Side-chain replacements in an antibody against a Pseudomonas DUF1311 protein

The starting design is an antibody Fv, modelled against a largely helical surface of a DUF1311 domain-containing protein from Pseudomonas. Structures and outcomes here are all computed, and none is measured.

Target sequence: MMALSGFTNERIPIVYRKASLILCLSCLPFLSQAADYDIKKYCAKVSESVGGSAQIELGCRDLEADAKAEIPAKNASPKILKYCDQVAKSVGGSYQILGGCIDQELEAQAQLDK

Starting design: VH: EVQLVQSGAEVKKPGASVKVSCKASGYTFTKYRMYWVRQAPGQGLEWIGEINIRRLSTNFNEKFKSRATLTVDTSTSTAYLELSSLRSEDTAVYYCARYLSEDYWGQGTLVTVSS VL: DIQMTQSPSSLSASVGDRVTITCKASQNIVFLLAWFQQKPGKAPKGLIYSAVFRDSGVPSRFSGSGSGTDFTLTISSLQPEDFATYYCQQRFNIPYTFGQGTKVEIK

Co-folded model of the target and the binder:
């Protein structure tokens, strides 16, 4: 009991509770494919989570479409794509999350290559 | 390098209009949206509205909807905010910003409204 | 309109301290939150987007976390150049509102 008490909020940081949705379930098909999220379905669920709103749903679709269009230009490796696909799917398949994850991984890889 | 360069400071009388320009460079202007934010002296940030340049569609904070106009000139890669029927409480620094994953901001344009 | 409430409104801290700023949304905004730094007389500068991703060139001592309604910006080891006002902004629904700001003072 004492050992578990030693792992309070400070030992298990917010990163684990929020960003640790990283342990996405196995999504084997994405290993060999470009991300193929259903923007309409994702944004419908986002809108539904706050009681339904056509304005929120339309805005969500616009932002997701813009994020999707940016993905090819990032030139992410298959390894980065596989990892970031898991992260994006943990929130229901979002291109905004995919794009941000790819950007972060590319920056980290650049640091490692120094 | 992405740059947003805004027009210079303006002094206006109540009831006048102002048009602030924001010239973009270093990226494909028509692929991204531009938004506008203002900051009154000593105050926080207030979102005015945005223009999706690809679709030429706009969204506004309802507070400004009747007085604000957002336009672009794609031949000069320049966005414009026009605010009409100015009041003293419109005195602020006006910023343009490009939204992407990351944000890029113009340097700001001080608009002073006084009698 | 979605209300964004930052805490604290201001703080004083020493170089090397861990600083935590919170931002609470009046409704679920998923991950659609950004953090900005603003120094006096300057335009805001992006720090974090989509709650957790650092903008290019932002030092690794800055991190963001949270989802839903509760979000946190952390500066792991405060530096003299981090003296600024910090803002959150939600990008879930128009108008894309900002928090009221948190002024961080060194000392």
């Amino acid at each position: 009991m004492m050992a578990l008490s030693g792992f309070t909020n400070e030992r298990i940081p917010i990163v684990y509770r929020k960003a640790s949705l990283i342990l996405c379930l196995s999504c084997l098909p994405f290993l060999s494919q470009a991300a193929d999220y259903d923007i309409k379905k994702y944004c419908a669920k986002v809108s539904e989570s706050v009681g339904g709103s056509a304005q929120i749903e339309l805005g969500c679709r616009d932002l997701e479409a813009d994020a999707k269009a940016e993905i090819p230009a990032k030139n992410a490796s298959p390894k980065i794509l596989k990892y970031c696909d898991q992260v994006a799917k943990s929130v229901g398949g979002s291109y905004q999350i995919l794009g941000g994850c790819i950007d972060q991984e590319l920056e980290a890889q650049a640091q490692l290559d120094k | 390098e992405v740059q947003l360069v805004q027009s210079g400071a303006e002094v206006k009388k109540p009831g006048a209009s102002v048009k602030v320009s924001c010239k973009a460079s270093g990226y494909t202007f028509t692929k991204y949206r531009m938004y506008w934010v203002r900051q009154a002296p000593g105050q926080g940030l207030e979102w005015i509205g945005e223009i999706n340049i690809r679709r030429l569609s706009t969204n506004f904070n309802e507070k400004f909807k009747s007085r604000a106009t957002l336009t672009v000139d794609t031949s000069t890669s320049t966005a414009y905010l026009e605010l009409s029927s100015l009041r003293s409480e419109d005195t602020a620094v006006y910023y343009c910003a490009r939204y992407l994953s990351e944000d890029y901001w113009g340097q700001g344009t001080l608009v002073t409204v006084s009698s | 309109d979605i209300q964004m409430t930052q805490s604290p409104s201001s703080l004083s801290a020493s170089v090397g301290d861990r600083v935590t700023i919170t931002c609470k949304a009046s409704q679920n905004i998923v991950f659609l939150l950004a953090w900005f730094q603003q120094k006096p007389g300057k335009a805001p500068k992006g720090l974090i987007y989509s709650a957790v991703f650092r903008d290019s060139g932002v030092p690794s001592r800055f991190s963001g976390s949270g989802s839903g309604t509760d979000f946190t910006l952390t500066i792991s080891s405060l530096q003299p150049e981090d003296f600024a006002t910090y803002y959150c902004q939600q990008r879930f629904n128009i108008p894309y509102t900002f928090g009221q700001g948190t002024k961080v003072e060194i000392k």

Numbering runs sequentially along each chain, without an antibody numbering scheme. The heavy chain faces an acidic helix, where its R33 and R54 form salt bridges with target D66 and its R55 with target D62. Heavy-chain Y99 and L100 rest against target L63 and E70. The light chain lays F31, Y49 and F53 over target residues between V91 and Q104, while its CDR-L3 loop meets target V46, V50, Q55 and I56. Each step modifies the best design so far, called the template, and is compared with it.

1. Is light-chain F31→Y + F53→V + S56→D tolerated without loss of predicted affinity? F31 lies against target V91 and I97, F53 covers target I97, G100, C101 and Q104, and S56 grazes target E107. No, predicted affinity falls sharply, and the template stays. The variant has no reliable placement on the target. Shrinking F53 or putting an acid near E107 could hurt, but the effects cannot be separated.

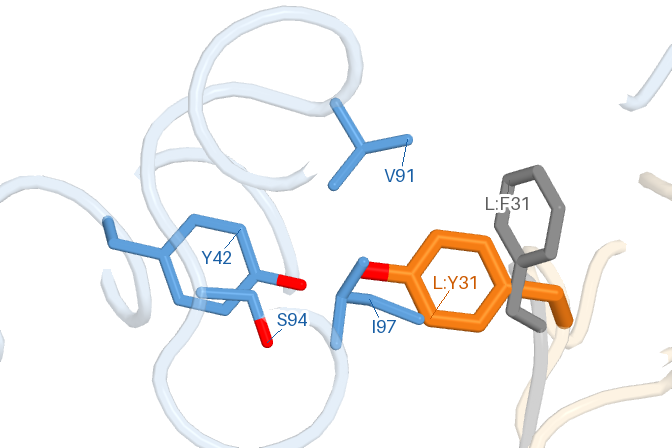
Light-chain F31→Y, overlaid on the template's pose near target Y42, V91, S94 and I97, with the old side chain gray, the new one orange and target residues blue. These views use one predicted model apiece and draw its polar contacts as dashes; the text counts only contacts that most of the models share.

2. How would binding shift with light-chain F92→Y? This CDR-L3 ring sits against target V46, V50 and I56. It is predicted to weaken, so F92 stays. Tyrosine keeps those contacts and adds a hydrogen bond to the V46 backbone. That bond may not repay the cost of taking a hydroxyl out of water and into a greasy patch.

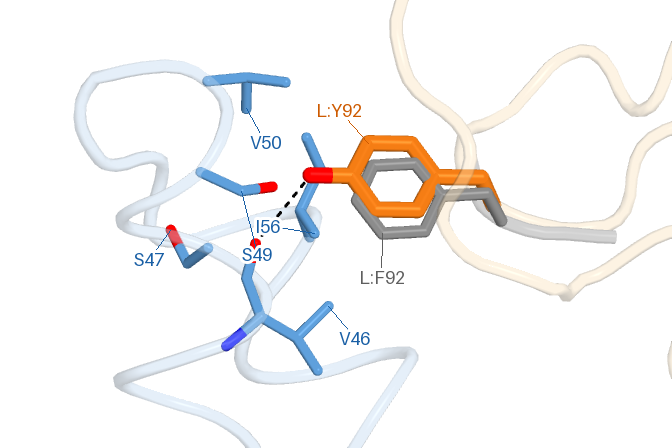
Light-chain F92→Y beside target V46, S47, S49, V50 and I56.

3. Does light-chain F92→I, at the same patch of target V46, V50 and I56, enhance binding? No, predicted binding is essentially unaltered, and the template stands. Isoleucine reaches only I56, while light-chain N28 gains a hydrogen bond to the target S49 backbone. Nonpolar character seems to matter more here than a ring.

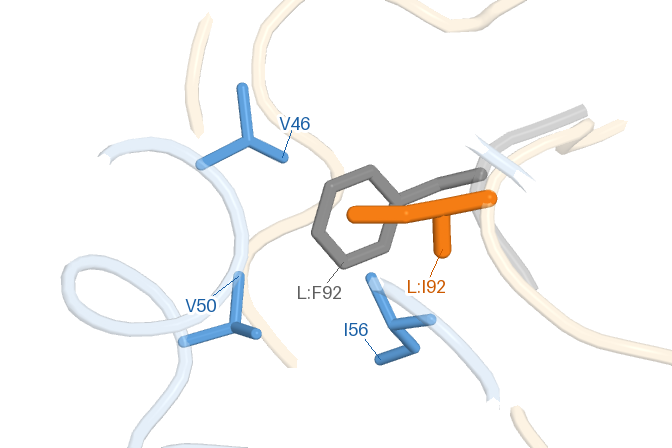
Light-chain F92→I with target V46, V50 and I56.

4. How is binding affected by heavy-chain R33→K, in place of the CDR-H1 arginine paired with target D66? Negatively, in the prediction, so R33 remains. Lysine pairs with target D62 instead. Heavy-chain Y32 and N52 gain hydrogen bonds to target E70 and D62, but heavy-chain E102 comes close to the like-charged target D103. Arginine's reach and broad charged tip probably suit this site better.

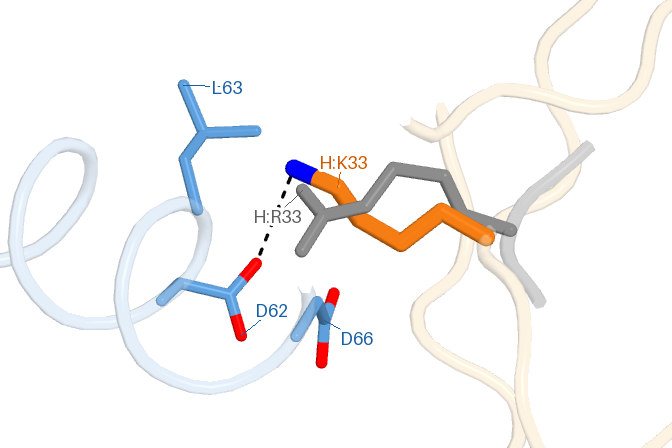
Heavy-chain R33→K near target D62, L63 and D66.

5. Is light-chain N28→L + Y49→L + I94→E a gain, a loss or a wash? N28 brushes target S49 and V50, framework residue Y49 rests on target G100 and hydrogen-bonds to D103, and I94 touches target Q55. It is a large predicted loss, and the set is dropped. No dependable binding geometry emerges. Leucine cannot supply Y49's hydrogen bond, which is one possible cause among several.

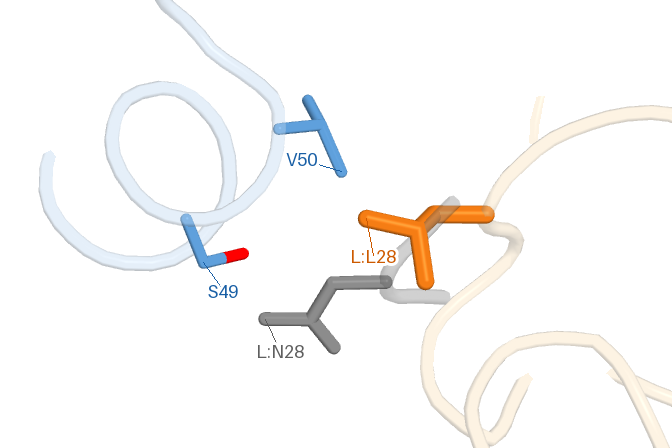
Light-chain N28→L beside target S49 and V50.

6. In which direction does light-chain N93→D shift affinity? This CDR-L3 asparagine hydrogen-bonds to target Q55 and leans on I56. Predicted affinity rises, and D93 enters the template. Aspartate keeps both interactions, and light-chain S67 gains a hydrogen bond to the backbone of target S5. A charged acceptor may hold Q55 more firmly, though the contacts alone do not settle this.

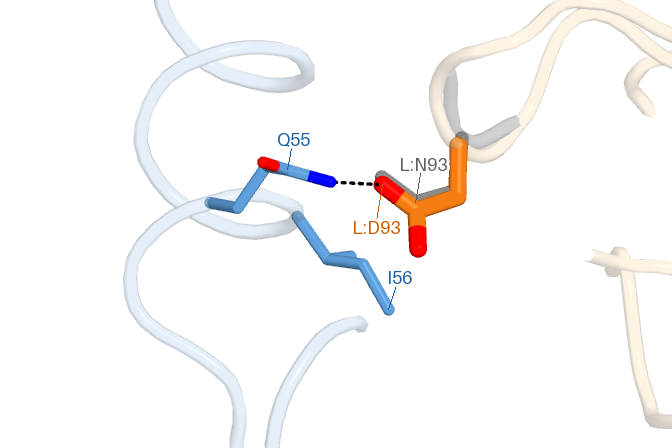
Light-chain N93→D with target Q55 and I56.

7. Is light-chain L32→Q, where a CDR-L1 leucine just reaches target Q96, tolerated without loss of affinity? Yes, and predicted affinity even improves, so Q32 is carried forward. Glutamine makes only light contact with target L63 and Q96. Its amide plausibly suits the polar Q96 better, although no firm new interaction appears at this step.

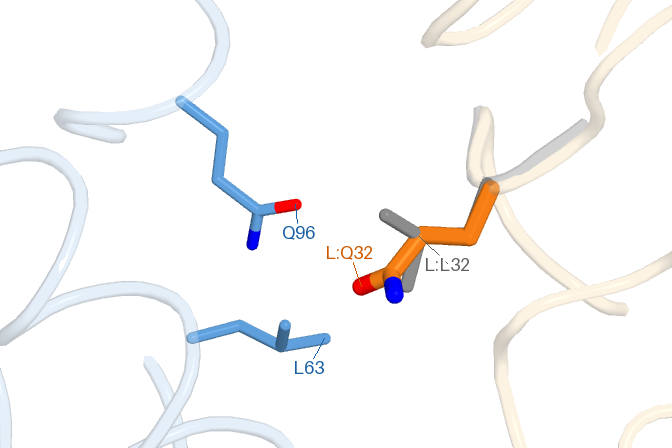
Light-chain L32→Q near target L63 and Q96.

8. How would binding shift with heavy-chain K31→R? This CDR-H1 lysine makes glancing contact with target E70. Predicted binding hardly moves, and the template keeps K31. Arginine forms a salt bridge with E70 and a hydrogen bond to the target A69 backbone. Competition from water may leave these bonds with little net value.

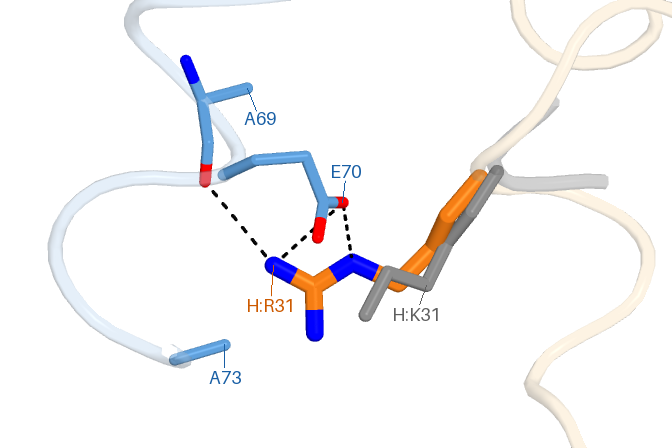
Heavy-chain K31→R beside target A69, E70 and A73.

9. Does heavy-chain Y99→I, replacing the CDR-H3 ring that rests on target L63, enhance binding? No, it reduces predicted binding, and Y99 is retained. Isoleucine makes no lasting contact, and the antibody shifts position, with heavy-chain S101 gaining a hydrogen bond to target E70. The shorter, branched side chain probably cannot fill the space over L63.

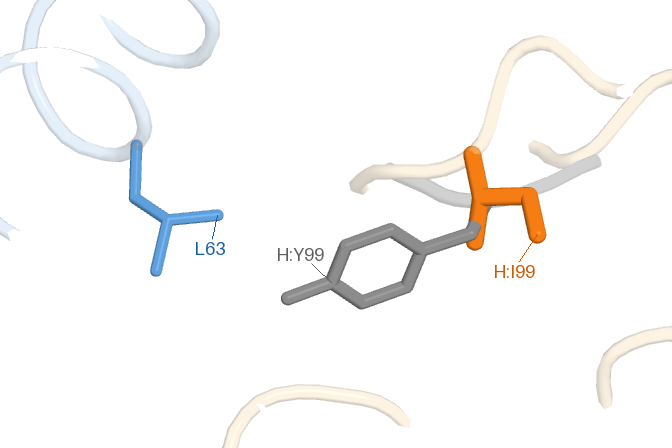
Heavy-chain Y99→I near target L63.

10. How is binding affected by heavy-chain K31→R + light-chain V30→G + light-chain Y96→R? K31 skims target E70, V30 skims target V46, and Y96 has no regular partner on the target. Predicted binding improves, and all three join the template. R31 forms a salt bridge with E70, while G30 and R96 make no sustained contact. Since K31→R alone is neutral, the gain probably needs at least one light-chain replacement, perhaps acting through loop shape or overall charge. The contacts do not explain it.

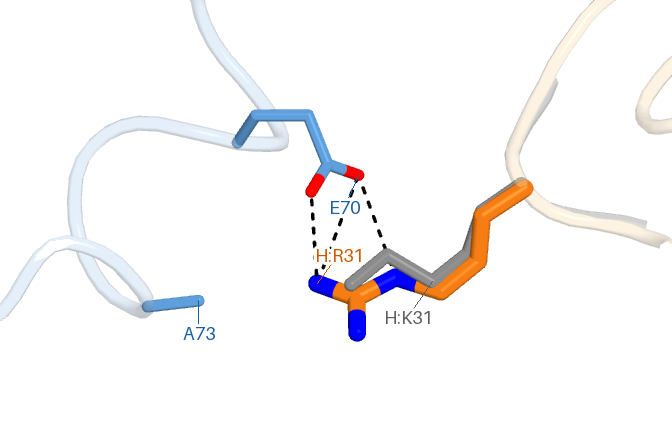
Heavy-chain K31→R with target E70 and A73.

11. Is heavy-chain N52→K + heavy-chain R55→I + light-chain F31→S a gain, a loss or a wash? In the current template, N52 hydrogen-bonds to target D62 and D66, R55 forms salt bridges with both, and F31 lies against target S94, Q96 and I97. It is a heavy predicted loss, and none is kept. K52 pairs with both aspartates, and heavy-chain R31 and Y32 gain bonds to target A69 and E70. However, I55 and S31 disengage, and heavy-chain R54 loses target D66. The new bonds apparently cannot offset the lost packing and charge pairs.

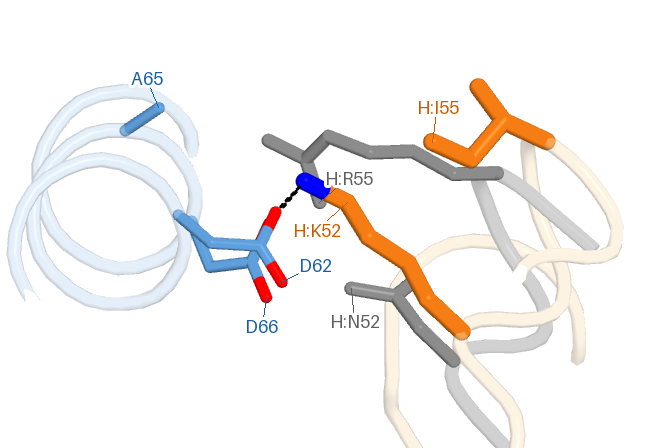
Heavy-chain N52→K + R55→I beside target D62, A65 and D66.

12. In which direction does heavy-chain R33→E shift affinity? R33 now forms salt bridges with target D62 and D66 and lies against L63. Predicted affinity drops steeply, and R33 stays. The antibody finds no convincing position, most likely because the aspartates repel glutamate. Together with step 4, this suggests that both the charge and the shape of arginine matter.

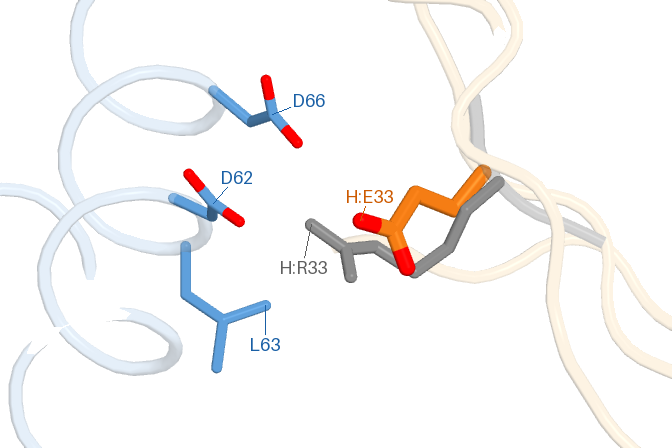
Heavy-chain R33→E near target D62, L63 and D66.

13. Is heavy-chain R54→L + light-chain F31→I + light-chain I94→P tolerated without loss of affinity? R54 pairs with target D66 and E70, F31 covers target S94, Q96 and I97, and I94 meets target Q55. No, much of the predicted affinity is lost, and the template is unchanged. The modelled complex is too uncertain to read contacts from. The missing charge, the missing ring or a proline constraining CDR-L3 could each contribute.

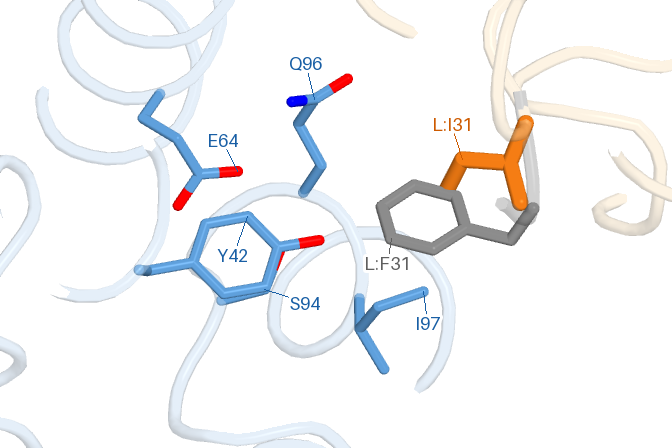
Light-chain F31→I among target Y42, E64, S94, Q96 and I97.

14. How would binding shift with heavy-chain N52→S + heavy-chain L100→F + light-chain I94→Y? N52 hydrogen-bonds to target D62 and D66, L100 rests against target D66 and E70, and I94 touches target Q55. It is predicted to stay about level, so the template holds. S52 lets go of the target, F100 settles on D66 and A67, and heavy-chain R55 adds packing against D62. Y94 keeps the Q55 contact and adds a backbone hydrogen bond to it. Gains and losses may cancel.

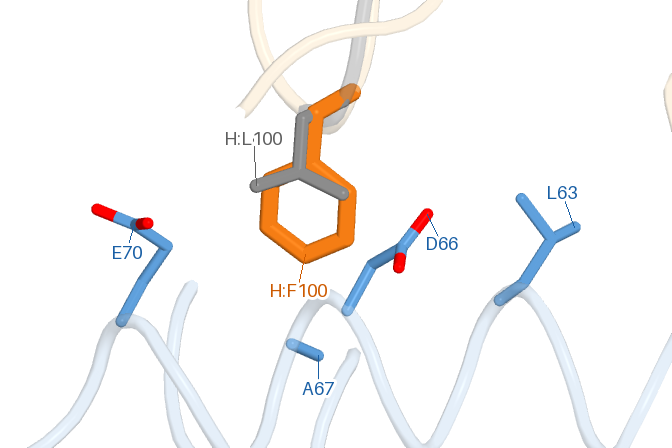
Heavy-chain L100→F, with the template overlaid on the variant's pose, near target L63, D66, A67 and E70.

15. Does light-chain I94→Y alone, at the contact with target Q55, enhance binding? No, predicted binding is much the same, and I94 stays. Tyrosine again touches Q55 and makes the backbone hydrogen bond, but heavy-chain R33 and N52 lose their bonds to target D62. The position seems to accept either bulky side chain.

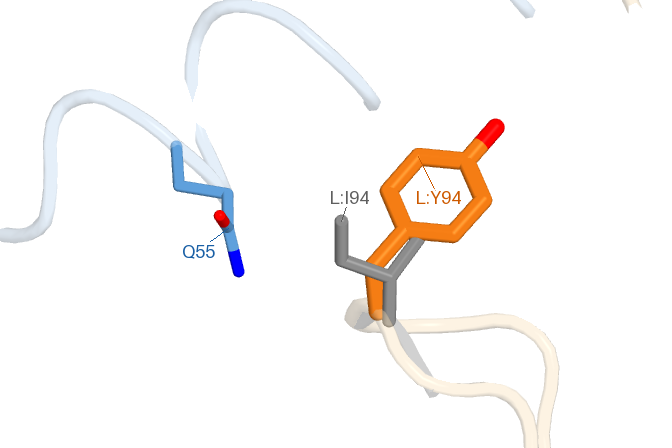
Light-chain I94→Y beside target Q55.

16. How is binding affected by heavy-chain N52→Y + light-chain F31→I + light-chain F92→Y? N52 bonds to target D62 and D66, F31 lies on target S94, Q96 and I97, and F92 on target V46, V50 and I56. Predicted binding suffers badly, and the set is discarded. No trustworthy arrangement of the complex results. F92→Y is already unfavorable alone in step 2, and crowding at N52 or losing the F31 ring may add to the cost.

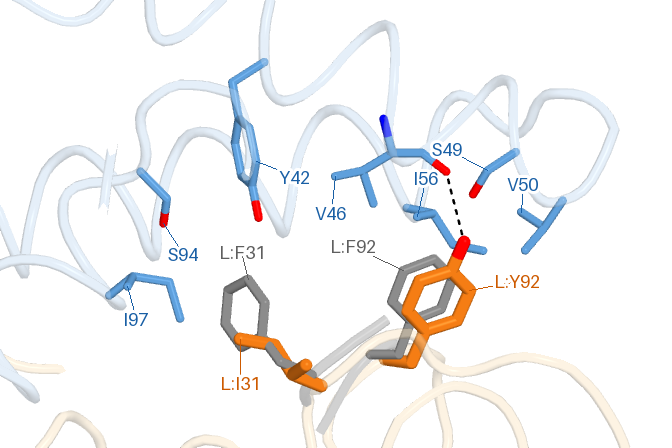
Light-chain F92→Y + F31→I with target Y42, V46, S49, V50, I56, S94 and I97.

17. Is heavy-chain S101→K + light-chain F31→N + light-chain F92→I a gain, a loss or a wash? S101 grazes target D103, F31 covers target S94, Q96 and I97, and F92 covers target V46, V50 and I56. It is a large predicted loss, leaving the template in place. K101 touches D103 but sits near the like-charged target K74, N31 only brushes I97, and I92 misses V50. Heavy-chain N52 loses its hydrogen bonds, and heavy-chain L100 leaves target E70 as heavy-chain Y32 engages it. F92→I is neutral on an earlier template, so the other replacements are likelier causes.

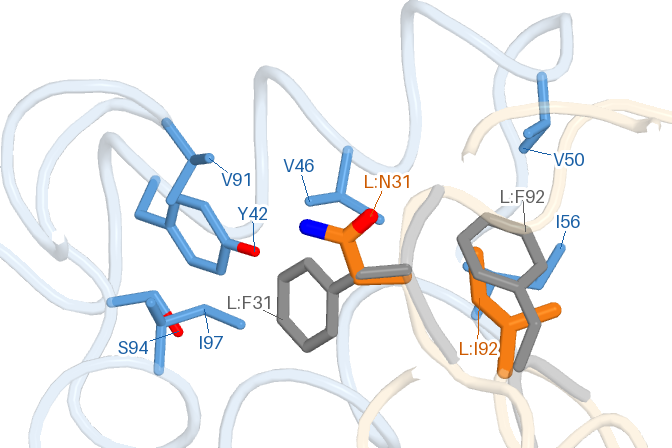
Light-chain F92→I + F31→N with target Y42, V46, V50, I56, V91, S94 and I97.

18. In which direction does light-chain S56→T shift affinity? This CDR-L2 serine now has no consistent contact with the target. Predicted affinity moves in neither direction, and S56 remains. Threonine also stays clear, so its extra methyl group probably has nothing to act on.

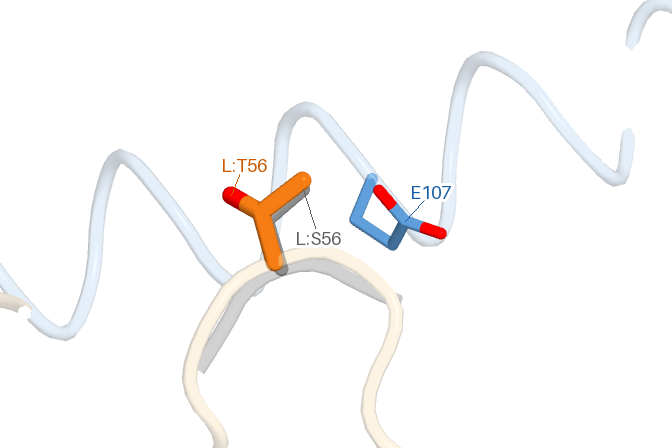
Light-chain S56→T and target E107.

The best design overall is the template from step 10, predicted to bind far better than the start and with a confidently modelled interface. It carries heavy-chain K31→R and light-chain V30→G + L32→Q + N93→D + Y96→R.

Final design: VH: EVQLVQSGAEVKKPGASVKVSCKASGYTFTRYRMYWVRQAPGQGLEWIGEINIRRLSTNFNEKFKSRATLTVDTSTSTAYLELSSLRSEDTAVYYCARYLSEDYWGQGTLVTVSS VL: DIQMTQSPSSLSASVGDRVTITCKASQNIGFQLAWFQQKPGKAPKGLIYSAVFRDSGVPSRFSGSGSGTDFTLTISSLQPEDFATYYCQQRFDIPRTFGQGTKVEIK

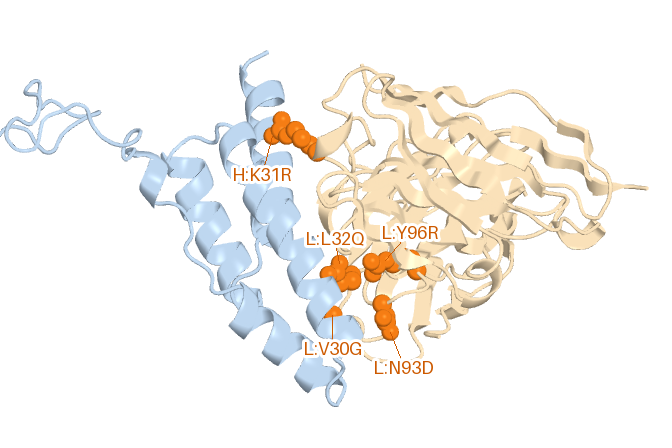
The whole final complex, with the target pale blue, the antibody pale orange and side chains that differ from the start as orange spheres.

The predictions favor positive charge facing target D62, D66 and E70. Heavy-chain R31, R33, R54 and R55 supply it, with the clearest evidence for arginine at position 33. Next to them, target L63 favors the ring of heavy-chain Y99 over isoleucine.

The predictions also favor a nonpolar side chain, phenylalanine or isoleucine, at light-chain position 92 against target V46, V50 and I56. Light-chain F31, Y49 and F53 cover the surface around target I97 and G100 and look worth keeping. Every variant that changes one fares far worse, although none is changed alone. Polar partners suit the target's glutamines, with light-chain D93 hydrogen-bonding to Q55 and, in the final model, light-chain Q32 to Q96.

The predictions argue against an acid or lysine at heavy-chain position 33, a hydroxyl on light-chain F92, and replacement sets that strip away interface rings or arginines. An added hydrogen bond or salt bridge is not enough by itself to raise predicted affinity for this target.